# A nanobody against Anopheles follicle cell protein 3C-1

The target, follicle cell protein 3C-1 or possibly one domain of it: MADLQRNSITNVPCTCAIFLTGQFNRFNRTEQPKGNPGIQLELMQHFPCTTSGNKQCSNKCLDAIVKHLPNSQNVICATIDRDCFRERAYLFYQNCTPRWVNSNISAGKEFCCQNDEPMRCNLMAELIRQSLRETTATNTTDTSSEQDISVER

The starting nanobody: QVQLQESGGGLVQAGGSLRLSCAVSGSIYSIFSADWYRQAPGKQRELVASLASDGSTKYADSVKGRFTITRDNAKNTVYLQMNSLKPEDTAVYYCHALLQNRPRLNRFKLYWGQGTQVTVSS

The site combines a target strand, Gly38 to Glu42, its flanking loop residues, and a mostly helical surface including Lys67, His68, Leu69 and Thr79. The nanobody's CDR3 pairs with that strand through backbone hydrogen bonds from Asn106, Phe108 and Leu110, while its Asp35 forms a salt bridge with target Lys67. Numbering is sequential along each chain, not by an antibody scheme.

All structures and outcomes here are predicted by a model, not measured in an experiment. Each candidate is compared with the parent sequence, the best design so far.

## CDR3 along the target strand

The first candidate combines Phe108Tyr and Leu110Phe. Predicted binding is much weaker, and the model finds no reliable arrangement for the complex. In the parent, Phe108 rests against target Ile39, Leu41 and Leu69, and Leu110 against Leu43 and His68. A hydroxyl in the first, greasy patch or a ring in the second could disturb the strand pairing.

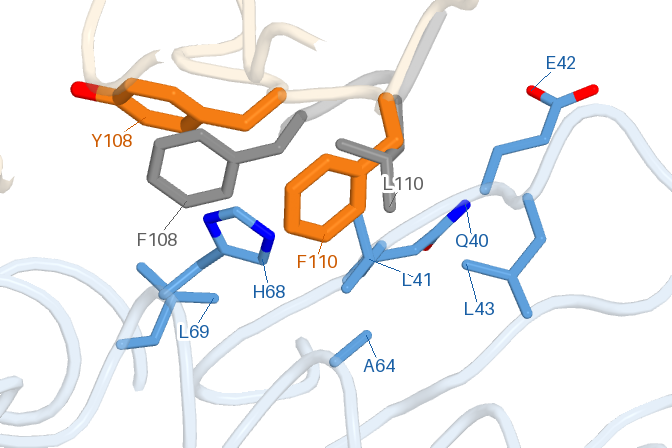
Phe108Tyr and Leu110Phe are overlaid on the parent's pose near target Leu41, Leu43 and Leu69, with old side chains gray, new ones orange and target residues blue. In every panel, a dashed line is a polar contact in that particular model; a bond that most other predictions lack is treated as absent in the text.

Ser50Thr, Leu98Tyr, Asn106Thr and Arg107His together are expected to hurt badly, leaving the binder's position uncertain. All four alter contacts: Ser50 hydrogen-bonds to target Lys67, Leu98 meets His68 and Leu69, Asn106 bonds to the Pro37 backbone, and Arg107 lies against Gln40. No single swap can be blamed.

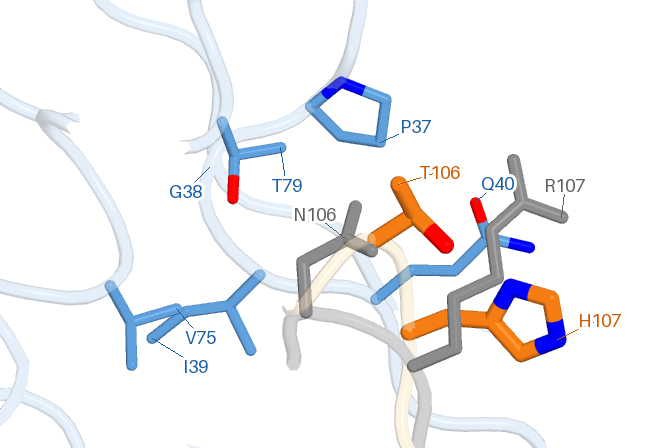
Asn106Thr and Arg107His appear beside target Pro37, Gln40 and Thr79.

## Position 98 and the hydrophobic patch

With Ala52Ser and Leu98Phe, predicted binding is essentially unchanged, so the parent stays. The larger ring at CDR3 position 98 keeps target His68 and Leu69 and also reaches Leu41, without evident benefit. Position 52, in CDR2, makes no lasting contact either way.

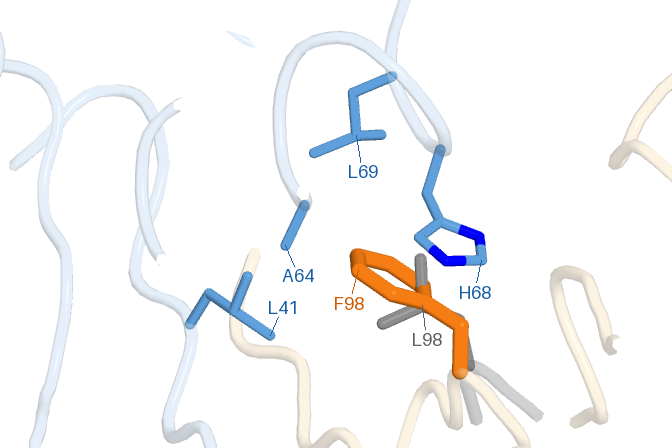
Leu98Phe is shown with target Leu41, His68 and Leu69.

Ser33Pro with Phe108Tyr gives a far poorer predicted binder that cannot be placed reliably. Proline removes the CDR1 hydroxyl available to bond with target His68. Tyr108 has now featured in two such losses, suggesting that its hydroxyl suits the hydrophobic patch poorly, though it is never tested alone.

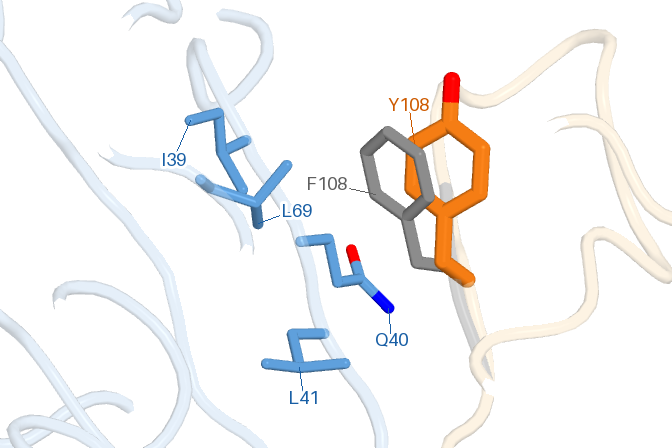
Phe108Tyr is laid onto the parent's pose among target Ile39, Leu41 and Leu69.

Leu98Phe returns with Gln100Gly, and the modelled interface improves. Phe98 again adds target Leu41, although the hydrogen bonds from Ser50 to Lys67 and from Asn106 to Pro37 disappear. Position 100 has no stable contact before or after. Since Phe98 brought no gain earlier, glycine may help CDR3 adopt a suitable shape, alone or together with the ring. Both swaps enter the parent sequence.

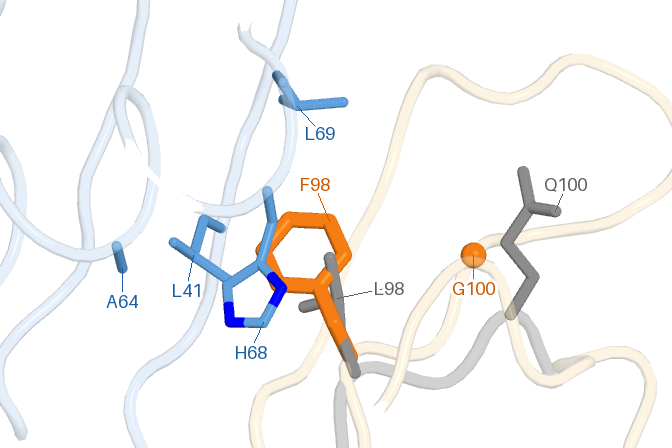
Leu98Phe and Gln100Gly are shown with target Leu41, His68 and Leu69.

## Positions 104 and 110

The modelled interface deteriorates sharply with Phe32Leu, Arg104Tyr and Leu110Thr, and no dependable complex emerges. In the parent, CDR1's Phe32 touches target Leu69, Arg104 only grazes Thr79, and Leu110 sits against Leu43. Threonine is shorter and more polar than leucine, so it may cover Leu43 poorly.

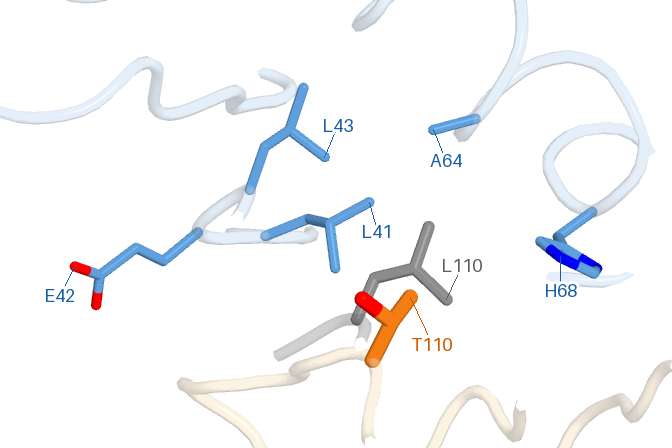
Leu110Thr is drawn near target Glu42, Leu43 and His68.

Arg104Lys plus Leu110Tyr is also predicted to impair binding severely, with the placement unresolved. Lysine preserves the charge at a marginal contact, making the bulky tyrosine beside target Leu43 the likelier cause. Position 110 may need leucine's particular shape.

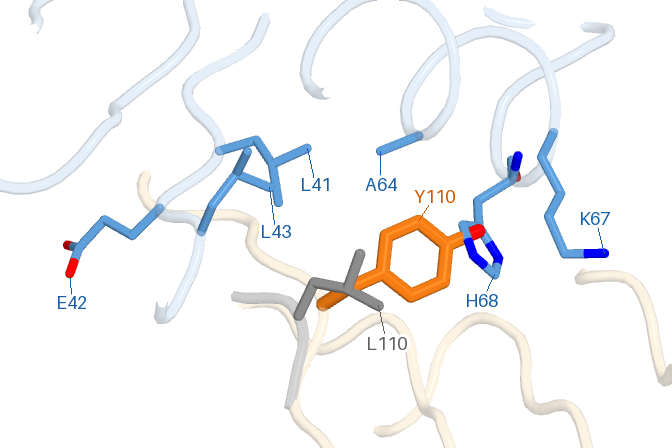
Leu110Tyr is superimposed on the parent's pose near target Leu43, Lys67 and His68.

## Around the target's helical surface

A candidate carrying Ser53Phe, Phe98Asn, Arg104Leu and Tyr111Leu is a much poorer predicted binder, without a trustworthy docking position. It removes the ring that spans target Leu41, His68 and Leu69, as well as the ring against Met44. It also adds bulk where Ser53 brushes His68 and removes the charge near Thr79. Lost hydrophobic packing is one plausible explanation.

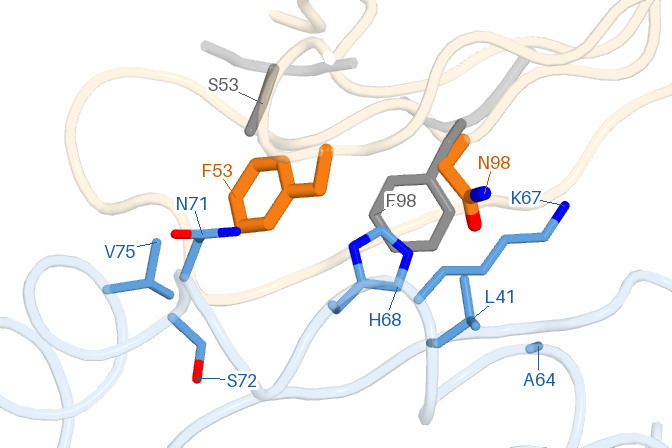
Phe98Asn and Ser53Phe appear with target Leu41, Lys67 and His68.

Asp54Asn with Leu105Arg is expected to help, and both swaps are carried forward. Leu105 skims target Val75, whereas arginine skims Ala78 too, and Asn106 regains its bond to the Pro37 backbone. Position 54 has no steady contact in either form. Both swaps make the binder more positive, but these small contact changes do not establish the cause.

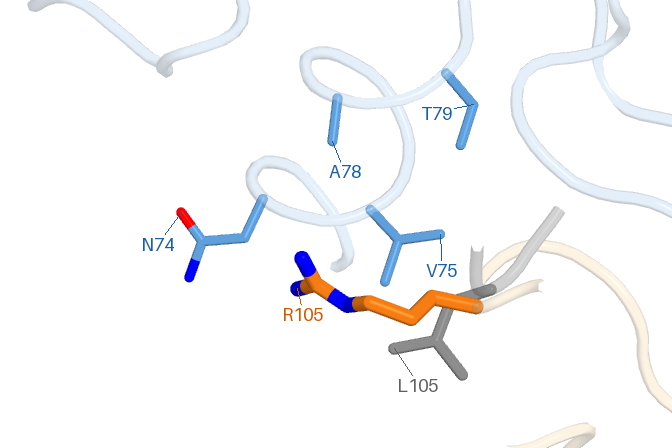
Leu105Arg is shown beside target Val75, Ala78 and Thr79.

Predicted binding becomes far weaker with Ser33His and Phe98Leu. His33 leans against target His68 in place of serine's hydrogen bond, and Leu98 no longer reaches Leu41. Leucine served at 98 in the starting design, so the histidine may be responsible, or the current loop may depend more on Phe98.

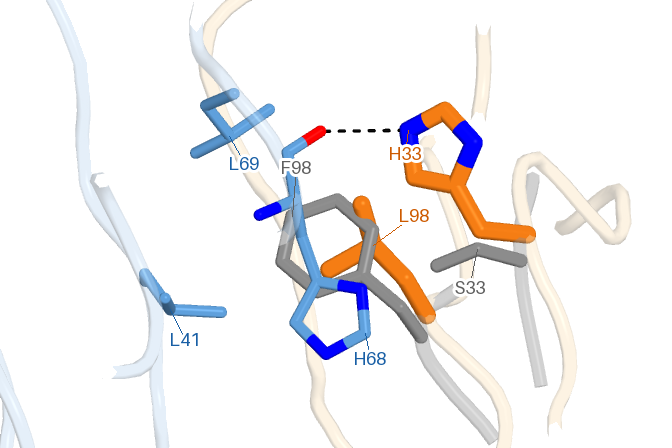
Phe98Leu and Ser33His are drawn with target Leu41, His68 and Leu69.

## Loop positions around the site

Phe32Leu, Ala52Ser and Pro103Ala yield a better predicted binder, which becomes the parent sequence. None of these positions holds a steady target contact before or after, Phe32 having already lost its contact with Leu69. The contacts therefore do not explain the gain. Leu32 is evidently acceptable here, which points suspicion for its earlier loss toward Tyr104 or Thr110.

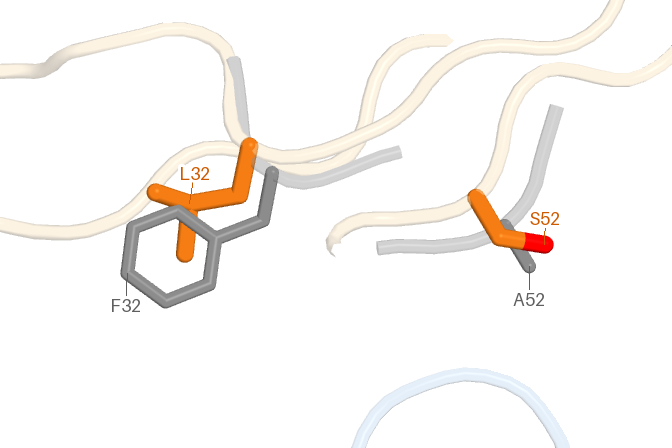
Phe32Leu and Ala52Ser are shown with no target residue close enough to draw.

## Positions 107 to 111 and target Glu42

The pair Arg107Phe and Tyr111Pro is expected to hurt greatly, and the model cannot settle on a complex. In the parent, Arg107 lies along target Gln40 and Tyr111 covers Met44. Proline gives up that ring and constrains the backbone immediately beside the paired strand, which could disrupt it.

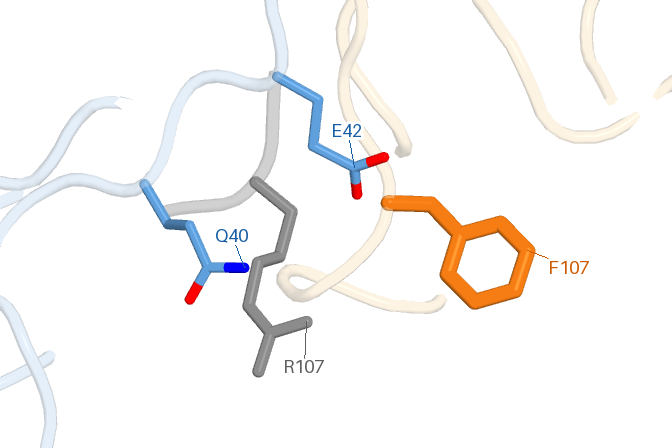
Arg107Phe is overlaid on the parent's pose next to target Gln40 and Glu42.

Ser33Asn, Lys109Glu and Leu110Ile make predicted binding much weaker, again with no credible placement. The parent's Lys109 now forms a salt bridge with target Glu42, so glutamate would bring like charges together. Isoleucine moves the branch point near Leu43, and asparagine changes the hydrogen-bond partner of His68. Any of these could contribute.

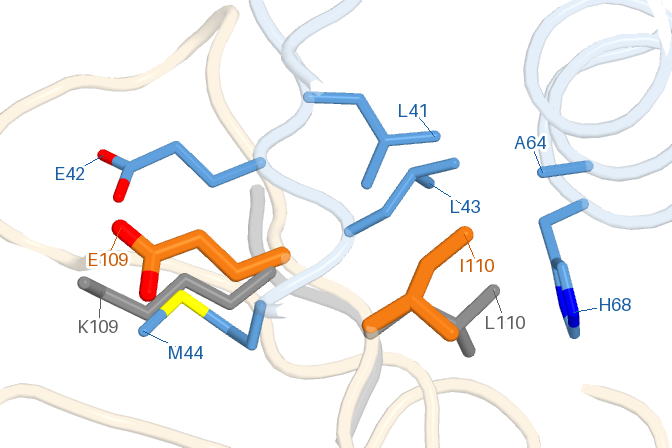
Leu110Ile and Lys109Glu are laid onto the parent's pose near target Glu42, Leu43 and His68.

Under Phe98Ile and Lys109Ser, the modelled interface deteriorates markedly. Ile98 retains only target His68, losing Leu41 and Leu69. Ser109 loses the salt bridge and merely grazes Leu41, Glu42 and Met44. New contacts from binder Ser33 and Ser53 to His68 apparently cannot make up for the two smaller side chains.

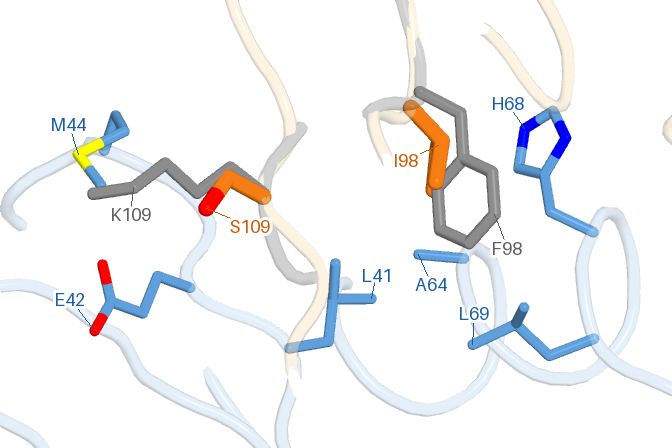
Phe98Ile and Lys109Ser appear with target Leu41, Glu42, Met44 and Leu69.

Ile28Gly, Ala34Val, Ser56Thr and Lys109Ile are together predicted to improve binding, and all four join the parent sequence. Ile109 gives up the salt bridge but nestles against both target Glu42 and Met44, while Ser33 loses its hydrogen bond to His68. Neither bond is therefore indispensable in the model. Packing at 109 may matter more than charge, although the other three swaps, which make no steady contact, could share the credit.

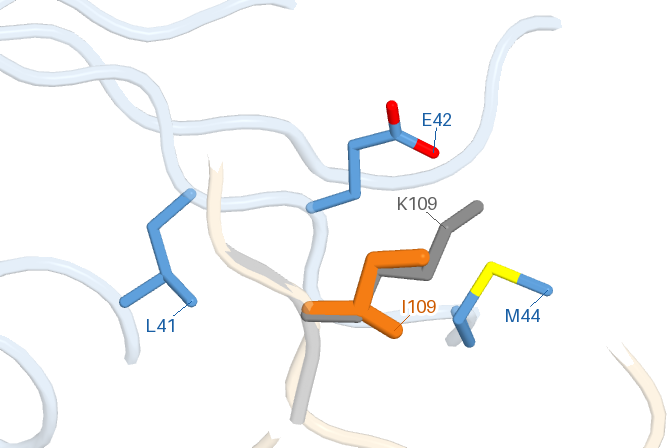
Lys109Ile is shown against target Leu41, Glu42 and Met44.

## Positions 105 and 106

Arg105Ser with Asn106Glu produces a far poorer predicted binder whose position is unresolved. Arg105 only brushes target Asn74, Val75 and Ala78, but Asn106 bonds to the backbones of Pro37 and Gln40 and rests against Thr79. Glutamate is longer, charged and lacks asparagine's side-chain hydrogen-bond donor, making it the more likely problem.

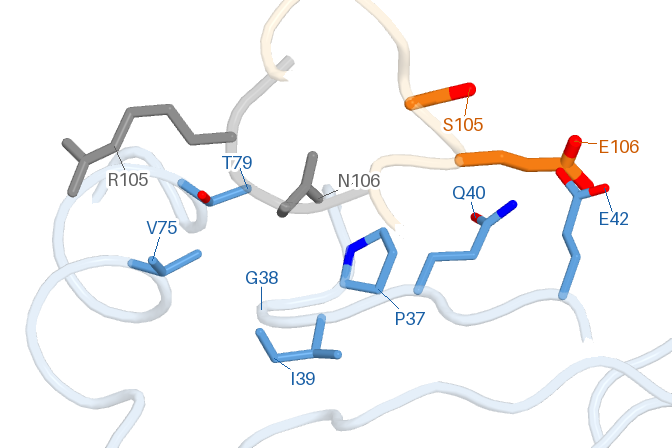
Asn106Glu and Arg105Ser are superimposed on the parent's pose near target Pro37, Gln40 and Thr79.

Gly28Ile and Arg105Leu leave predicted binding about level, and the parent is kept. Position 28 stays free of steady contacts, while Leu105 grazes only target Val75. Unless their effects cancel, neither Gly28 nor Arg105 seems necessary, despite arriving in improved candidates.

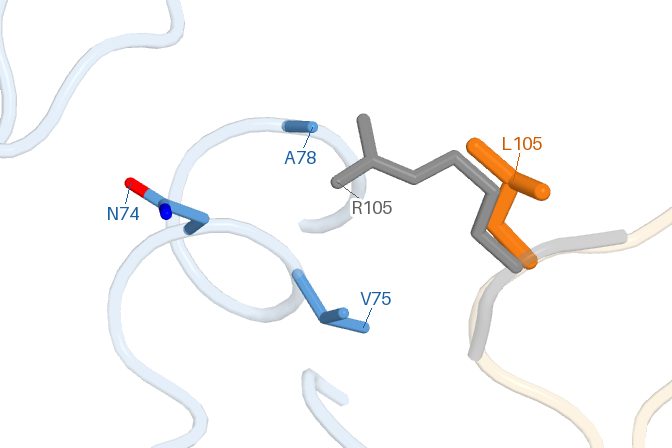
Arg105Leu is drawn beside target Asn74, Val75 and Ala78.

## What this target wants

The best design is the candidate that introduced Ile28Gly, Ala34Val, Ser56Thr and Lys109Ile. It is a far better predicted binder than the start, with a confidently modelled interface.

Its sequence: QVQLQESGGGLVQAGGSLRLSCAVSGSGYSILSVDWYRQAPGKQRELVASLSSNGTTKYADSVKGRFTITRDNAKNTVYLQMNSLKPEDTAVYYCHAFLGNRARRNRFILYWGQGTQVTVSS

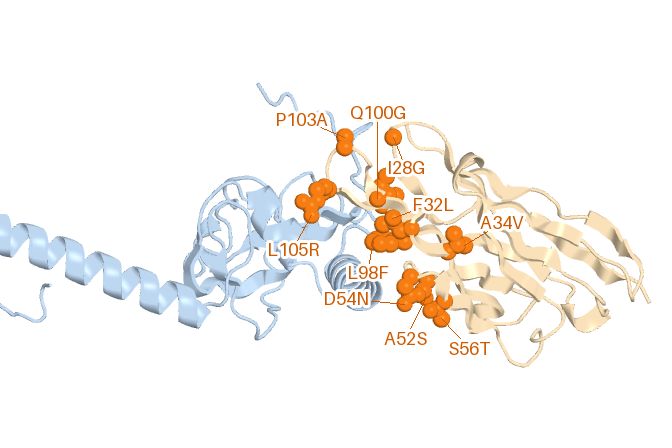
The whole final complex shows the target in pale blue, the binder in pale orange and the side chains that differ from the start as orange spheres.

The predictions favor a CDR3 that pairs its backbone with target Gln40 and Glu42 through binder positions 106, 108 and 110. They favor phenylalanines at 98 and 108 over the hydrophobic patch around target Leu41 and Leu69, and leucine at 110 against Leu43 and His68. Polar contacts come from Asn106 to the target's Pro37 backbone and from Asp35, never varied, to Lys67. Arg107 lies along target Gln40, while Ile109 and Tyr111 cover Met44. Peripheral positions such as 28, 52 and 105 appear more permissive.

The predictions disfavor tyrosine at 108, replacing Leu110 or Asn106, exchanging Phe98 for a smaller residue, glutamate or serine at 109, proline at 111, and the replacements tried for Ser33. Because every candidate carries several swaps, these warnings are inferences from combinations.